# Designing a nanobody against a DUF3024 protein

The target is a DUF3024 domain-containing protein from Thermomonosporaceae.

Target sequence: MFDDFGPAERLHAAVRRCAPQIAAAPVQDEEAGLTRVIVTYRDAGPWLIRWDGTSYTWHNGPHKDTRLGPDPETAAARVATTLGATP

Starting nanobody, numbered sequentially rather than by an antibody scheme: QVQLQESGGGLVQAGDSLRLSCAASGRTGNIYIMGWFRQAPGKEREFVAASGTHNFYADSVKGRFTISRNNAKNTVYLQMNSLKPEDTAVYYCVAFVPVSGVSSHFARARMYWGQGTQVTVSS

Backbone model:
Amino acid sequence: MFDDFGPAERLHAAVRRCAPQIAAAPVQDEEAGLTRVIVTYRDAGPWLIRWDGTSYTWHNGPHKDTRLGPDPETAAARVATTLGATP
Amino acid sequence: QVQLQESGGGLVQAGDSLRLSCAASGRTGNIYIMGWFRQAPGKEREFVAASGTHNFYADSVKGRFTISRNNAKNTVYLQMNSLKPEDTAVYYCVAFVPVSGVSSHFARARMYWGQGTQVTVSS
């Protein structure tokens, strides 16, 4: 069933499970009040990932607005591939 | 509860250098990342550079901009060399501050923005 935390927290947990070498954290934007996930790996990033209501989506960076899909495990694997982190 | 104070913006000519500073004050604790985003007219904010465990740069500024940080002062600097008209933007300082009681980079953080400083590069 549902966890006690939202989509950003689910993606963060999924990144930690599938690619623990990626530095990732949920981040609440003080201006907007929205929670996103910041990711970095070696010289890639820092990039933010948002939940747009239906999908995880790159919020900035070279893949800005590219959709990662609704499933946190699948999205996390795609994040790892994009950052060059071996799954 | 964290305030960011930017300085160093201005009007310069193409090829000039400019150094931006941003000091964090308030309940800062151990700041995870400090950095810079910029927003040109008609565009969304875009990442420029950040300093955490490593230094990170957008491709468009690599080799021209250098980020550095004085942790004792909670201050981040952006040295901008070989400025181009396309660098014209409002530059915003950001800080990622861990929520109290959590001490790792896997911890939830709060993202704070500065008010912005205008950089204008004329040709």

All structures and binding effects here are inferred by computation, not observed.

## 1. Positions 32, 56 and 106

What do Tyr32→Lys, Phe56→Asn and Phe106→Leu do together? Tyr32 in CDR1 grazes target Ala23, Phe56 in CDR2 lies against target Thr40 and the Asp43–Pro46 loop, and Phe106 in CDR3 rests on target Arg16.

The variant is predicted to diminish binding and has no reliable pose. Losing aromatic surface may matter, but the three effects cannot be separated.

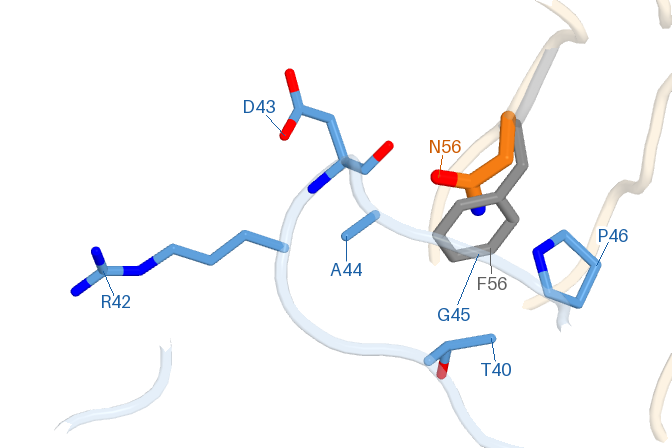
Phe56→Asn overlaid on the earlier pose near target Thr40 and Arg42–Pro46, with the old side chain gray, the new one orange and target residues blue. Throughout, dashed lines are the polar contacts of just the one model drawn; the description keeps to bonds found in a majority of the models.

## 2. Positions 106 and 107

How does Phe106→Tyr with Ala107→Val compare with the start? In CDR3, Phe106 meets the target's helix at Arg16, while Ala107 brushes target Ala25 and Pro26.

The calculation disfavors the pair and gives no dependable pose. Both side chains grow, so crowding is possible.

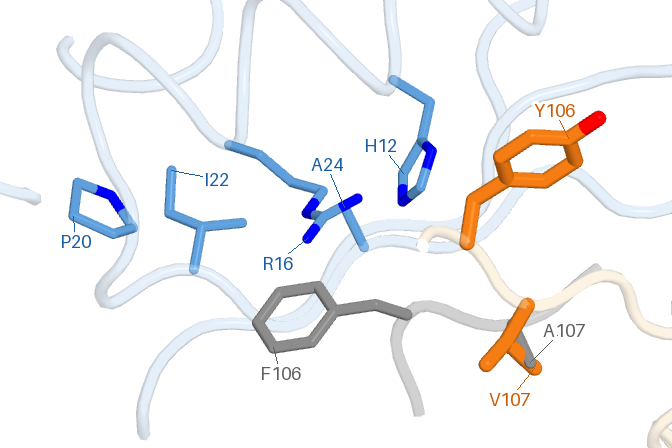
Phe106→Tyr and Ala107→Val overlaid on the earlier pose near target His12, Arg16 and Ala24.

## 3. Position 107

What about Ala107→Pro alone, where alanine only skims target Ala25 and Pro26?

The mutation is predicted to be damaging, and the pose is uncertain. Proline restricts the backbone, which may not suit CDR3 with its present neighboring residues.

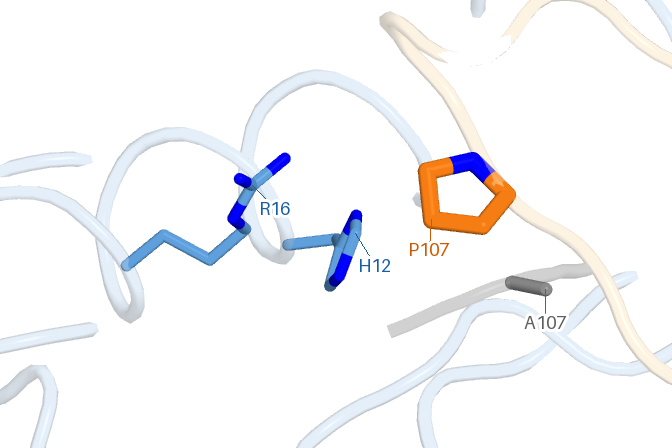
Ala107→Pro with target His12 and Arg16.

## 4. Position 54

His54 in CDR2 makes marginal contact with target Arg42. What does His54→Tyr do?

It is predicted to boost binding, and the variant becomes the incumbent. Tyr54 lies against Arg42, probably because its larger ring better covers arginine's long side chain and flat, charged tip.

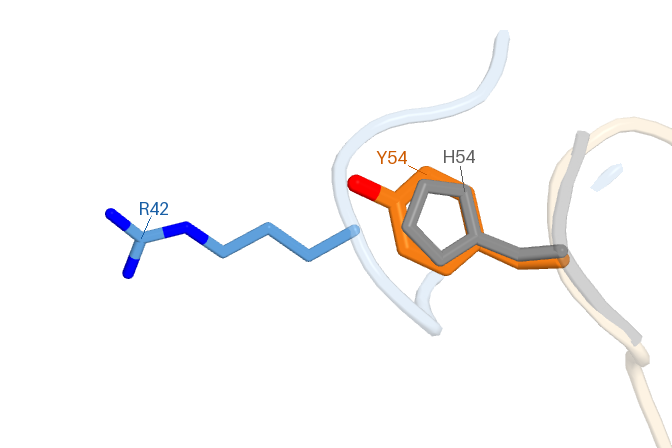
His54→Tyr with target Arg42.

## 5. Positions 50, 109 and 111

What follows from Ala50→Met, Ala109→Tyr and Met111→Tyr? Ala50 in CDR2 touches target Pro46. In CDR3, Ala109 forms backbone hydrogen bonds with target Pro26 and Gln28, and Met111 with Gln28 and Glu30. Met111 also contacts target Val27 and Asp29.

The variant is strongly disfavored by the calculation, with no trustworthy pose. The added bulk may keep the backbones apart, though no one mutation can be blamed.

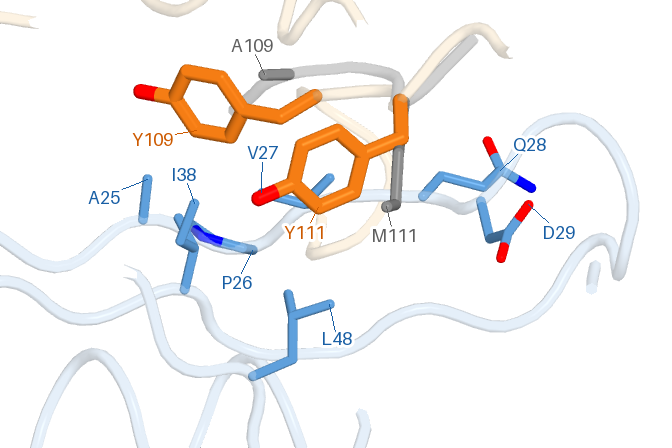
Met111→Tyr and Ala109→Tyr overlaid on the earlier pose beside target Ala25–Asp29, Ile38 and Leu48.

## 6. Positions 56 and 109

How does Ala109→Tyr fare alongside Phe56→Leu? Ala109 pairs with the target's strand at Pro26 and Gln28, and Phe56 covers target Thr40 and Asp43–Pro46.

The pair is predicted to be severely damaging, and no convincing pose emerges. Leucine may cover the loop less well than a flat ring, tyrosine may crowd the strand, or both.

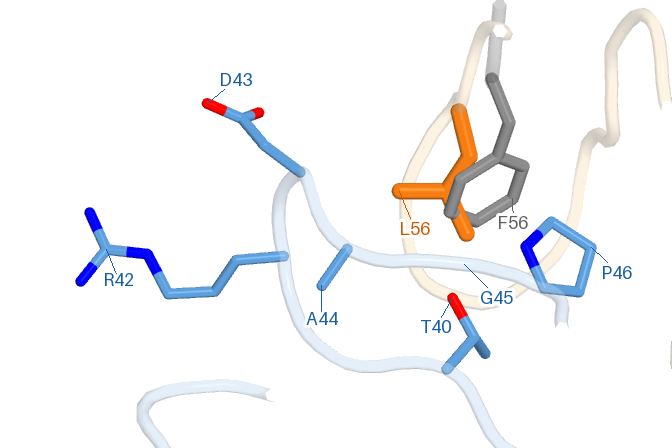
Phe56→Leu with target Thr40 and Arg42–Pro46.

## 7. Position 111

Met111 touches target Val27 and Asp29 while its backbone bonds to Gln28 and Glu30. What is the effect of Met111→Ile?

Binding is predicted to diminish sharply, leaving no reliable pose. Both residues are hydrophobic, so shape is the likelier issue: isoleucine branches beside the backbone and lacks methionine's flexible reach.

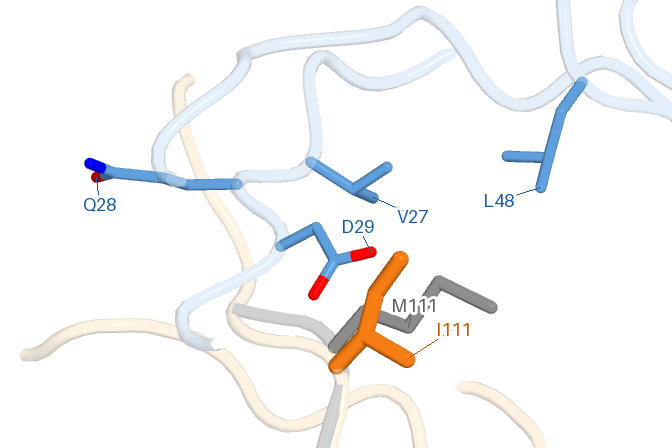
Met111→Ile with target Val27, Gln28, Asp29 and Leu48.

## 8. Position 109

Ala109 holds target Pro26 and Gln28 through its backbone. What happens with Ala109→Gly?

The calculation heavily disfavors it and cannot place the binder with confidence. Glycine can make the same hydrogen bonds, but its flexibility and missing methyl group probably destabilize the pairing.

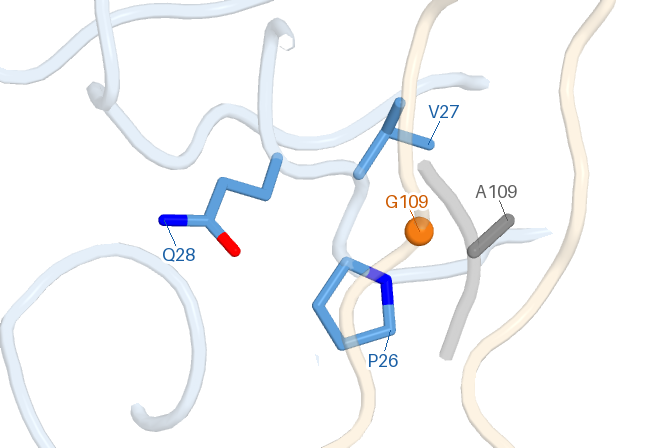
Ala109→Gly overlaid on the earlier pose beside target Pro26, Val27 and Gln28.

## 9. Position 109

And what of Ala109→Met, at the same backbone link to target Pro26 and Gln28?

This mutation is predicted to be highly advantageous and joins Tyr54 in the incumbent. Met109 keeps the hydrogen bonds and adds contact with target Val27. A flexible, nonpolar chain seems to cover that valine without disturbing the pairing.

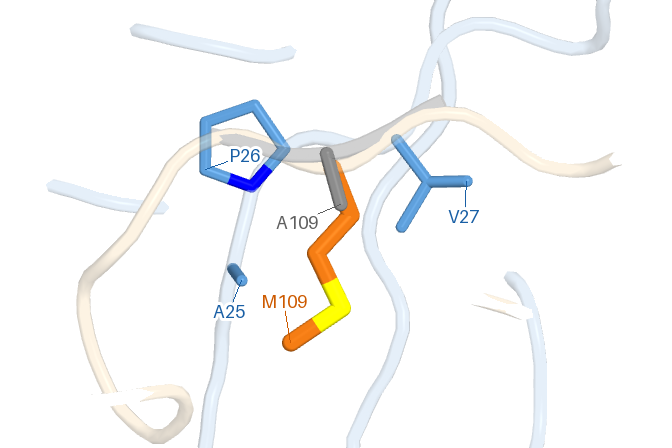
Ala109→Met with target Ala25, Pro26 and Val27.

## 10. Positions 104, 106 and 111

How do Ser104→Pro, Phe106→Asn and Met111→Glu act together in CDR3? Ser104 has no lasting target contact, and Phe106 leans on target Arg16. Met111 now touches target Asp29 and Leu48, alongside its backbone bonds.

The combination is predicted to be very damaging, with no dependable pose. Glu111 is a plausible culprit, bringing negative charge near acidic Asp29 and nonpolar Leu48, but it is not tested alone.

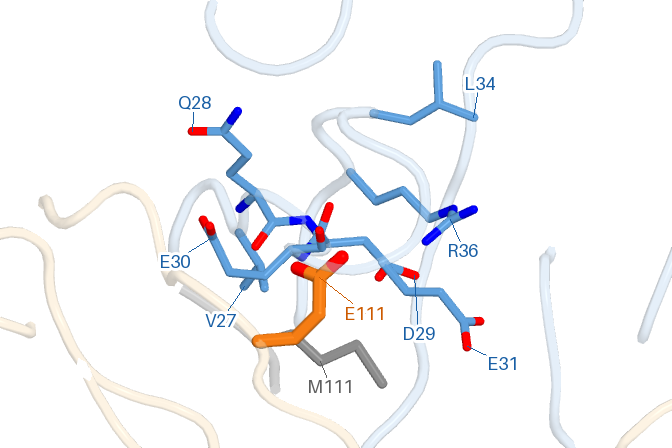
Met111→Glu overlaid on the earlier pose near target Val27–Glu31, Leu34 and Arg36.

## 11. Positions 56 and 106

Phe56 spans target Thr40 and Asp43–Pro46, and Phe106 contacts target Arg16. What does Phe56→Tyr with Phe106→Asn do?

The calculation favors the pair, and both enter the incumbent. Tyr56 retains the ring's contacts and gains a hydrogen bond to the backbone of target Arg42. Asn106 still meets Arg16, and binder Arg108 now touches target Pro26. The new hydroxyl is an appealing explanation, but neither mutation is isolated.

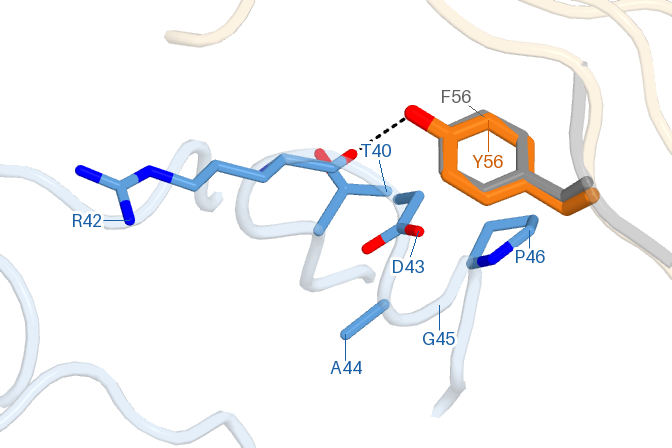
Phe56→Tyr with target Thr40 and Arg42–Pro46.

## 12. Positions 55, 105 and 107

What comes of Asn55→Leu, His105→Ser and Ala107→Pro? Asn55 in CDR2 makes no persistent target contact. In CDR3, His105 rests on target Ala23, and Ala107 lightly touches target Ala25 and Pro26.

Together they are predicted to boost binding, and all three are carried forward. Ser105 makes a backbone hydrogen bond to target Arg16, Pro107 settles on Ala25, and binder Arg108 gains a salt bridge with target Asp4. Leu55 stays out of steady contact. Proline is disfavored in variant 3, so its changed surroundings may let CDR3 accommodate it here.

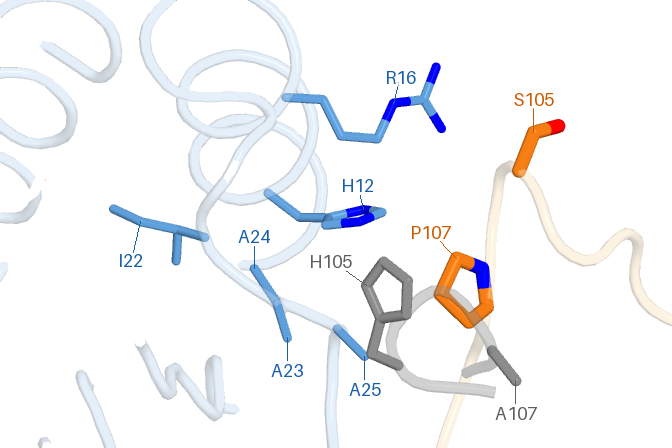
Ala107→Pro and His105→Ser with target His12, Arg16 and Ile22–Ala25.

## 13. Positions 56, 105 and 109

What is the result of Tyr56→Leu, Ser105→Ile and Met109→Ala? Tyr56 covers the target's Arg42–Pro46 loop and Thr40, Ser105 bonds to target Arg16, and Met109 pairs with the target's strand while touching Val27.

The variant is predicted to diminish binding greatly, and its pose is unresolved. Reversing the gain of variant 9 probably contributes, as may losing the ring at 56.

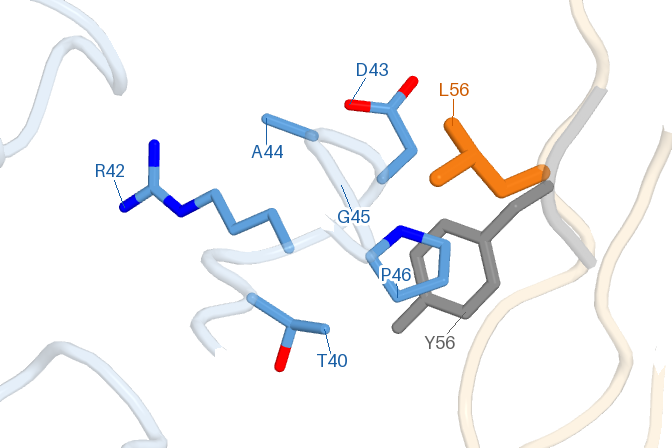
Tyr56→Leu overlaid on the earlier pose near target Thr40 and Arg42–Pro46.

## 14. Positions 99, 106 and 109

How does CDR3 respond to Val99→Ile, Asn106→Asp and Met109→Leu? Val99 has no stable target contact, Asn106 now only grazes target His12 and Arg16, and Met109 lies along target Pro26–Gln28.

The set is disfavored by the calculation. Ile99 reaches target Gln28, Asp106 hydrogen-bonds to His12, and Leu109 keeps methionine's contacts while adding Ala25. However, binder Pro107 leaves Ala25, Arg108 loses its bridge to Asp4, and Met111 loses its backbone bond to Glu30. These losses apparently outweigh the gains.

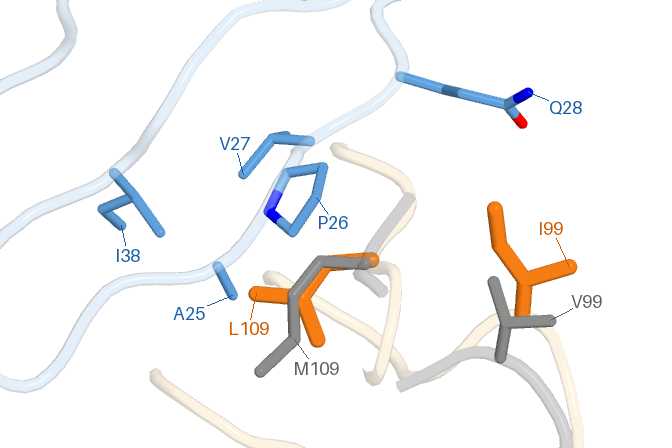
Met109→Leu and Val99→Ile with target Ala25–Gln28 and Ile38.

## 15. Position 99

What does Val99→Ile do alone, given that valine makes no steady contact with the target?

It is predicted to be strongly damaging. Ile99 just brushes target Gln28, while binder Met111 and Tyr112 both lose their hold on target Glu30. The extra carbon may displace that end of CDR3. Variant 14 fares less badly, suggesting that its other mutations partly compensate.

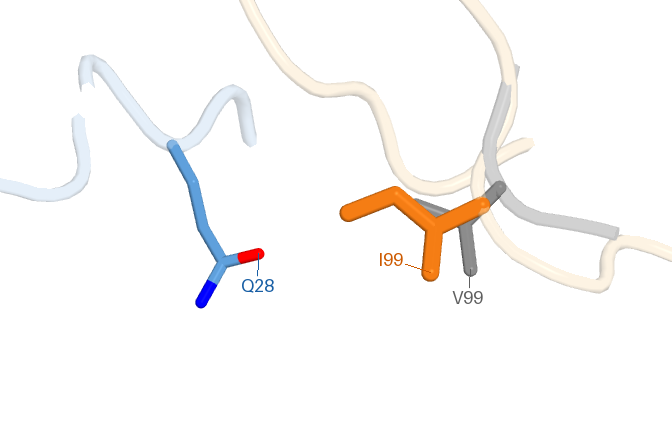
Val99→Ile with target Gln28.

## 16. Positions 33, 96 and 105

What do Ile33→Leu, Phe96→Leu and Ser105→Thr do? Ile33 in CDR1 skims target Ile38, Thr40 and Pro46. In CDR3, Phe96 lies on target Val27 and Ile38, and Ser105 bonds to target Arg16.

The calculation strongly disfavors the variant. Leu33 rests on Pro46 and Thr105 keeps the Arg16 bond, but Leu96 touches only Val27. Binder Tyr54 also loses contact with target Asp43, and Tyr56 its bond to Arg42. Poorer filling of the hydrophobic patch may shift CDR2, though the cause is not isolated.

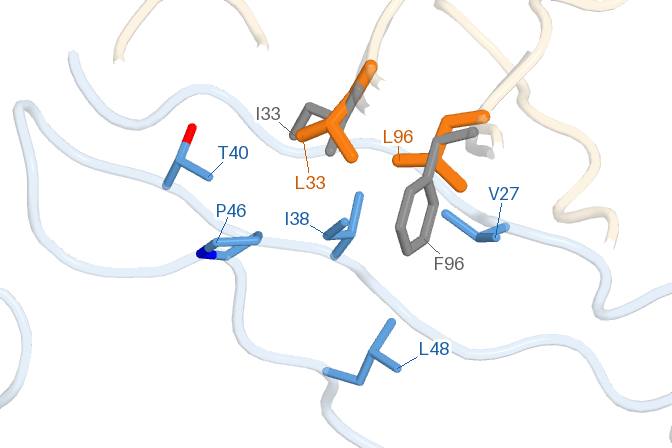
Phe96→Leu and Ile33→Leu with target Val27, Ile38, Thr40, Pro46 and Leu48.

## What the target wants

Variant 12 is the best overall, with a confidently modelled interface and predicted binding far above the start. It carries His54→Tyr, Asn55→Leu, Phe56→Tyr, His105→Ser, Phe106→Asn, Ala107→Pro and Ala109→Met.

Its sequence: QVQLQESGGGLVQAGDSLRLSCAASGRTGNIYIMGWFRQAPGKEREFVAASGTYLYYADSVKGRFTISRNNAKNTVYLQMNSLKPEDTAVYYCVAFVPVSGVSSSNPRMRMYWGQGTQVTVSS

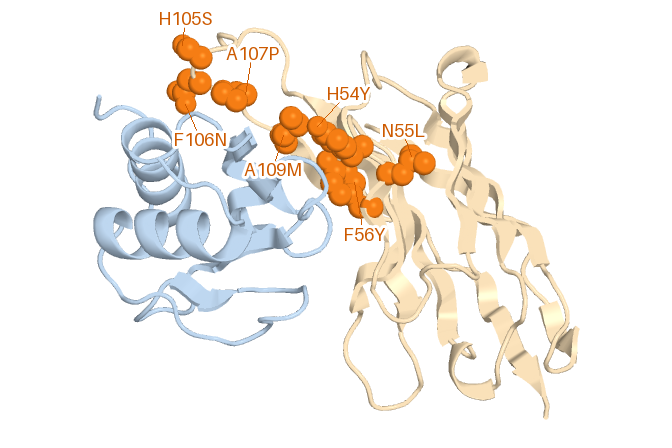
The final complex, with the target pale blue, the binder pale orange and side chains that differ from the start as orange spheres.

The predictions favor a CDR3 that pairs backbone to backbone with target Pro26–Glu30. Flexible, nonpolar methionines suit binder positions 109 and 111, with Phe96 alongside covering target Val27 and Ile38. On the target's Arg42–Pro46 loop, they favor tyrosines at binder positions 54 and 56, with Phe47 and Ala50 against Pro46. Ser105, Asn106 and Pro107 are supported only in combination.

Complementary charges surround this core in the model. Binder Arg108 meets target Asp4 and Glu9, Arg110 meets Glu30, and framework Arg45 and Glu44 meet Glu31 and Lys64, respectively.

The predictions argue against glycine at binder position 109 and isoleucine at 99 or 111. On weaker evidence from combined mutations, they also discourage removing the ring at 56 or 96, putting tyrosine at 109 or 111, and placing negative charge at 111.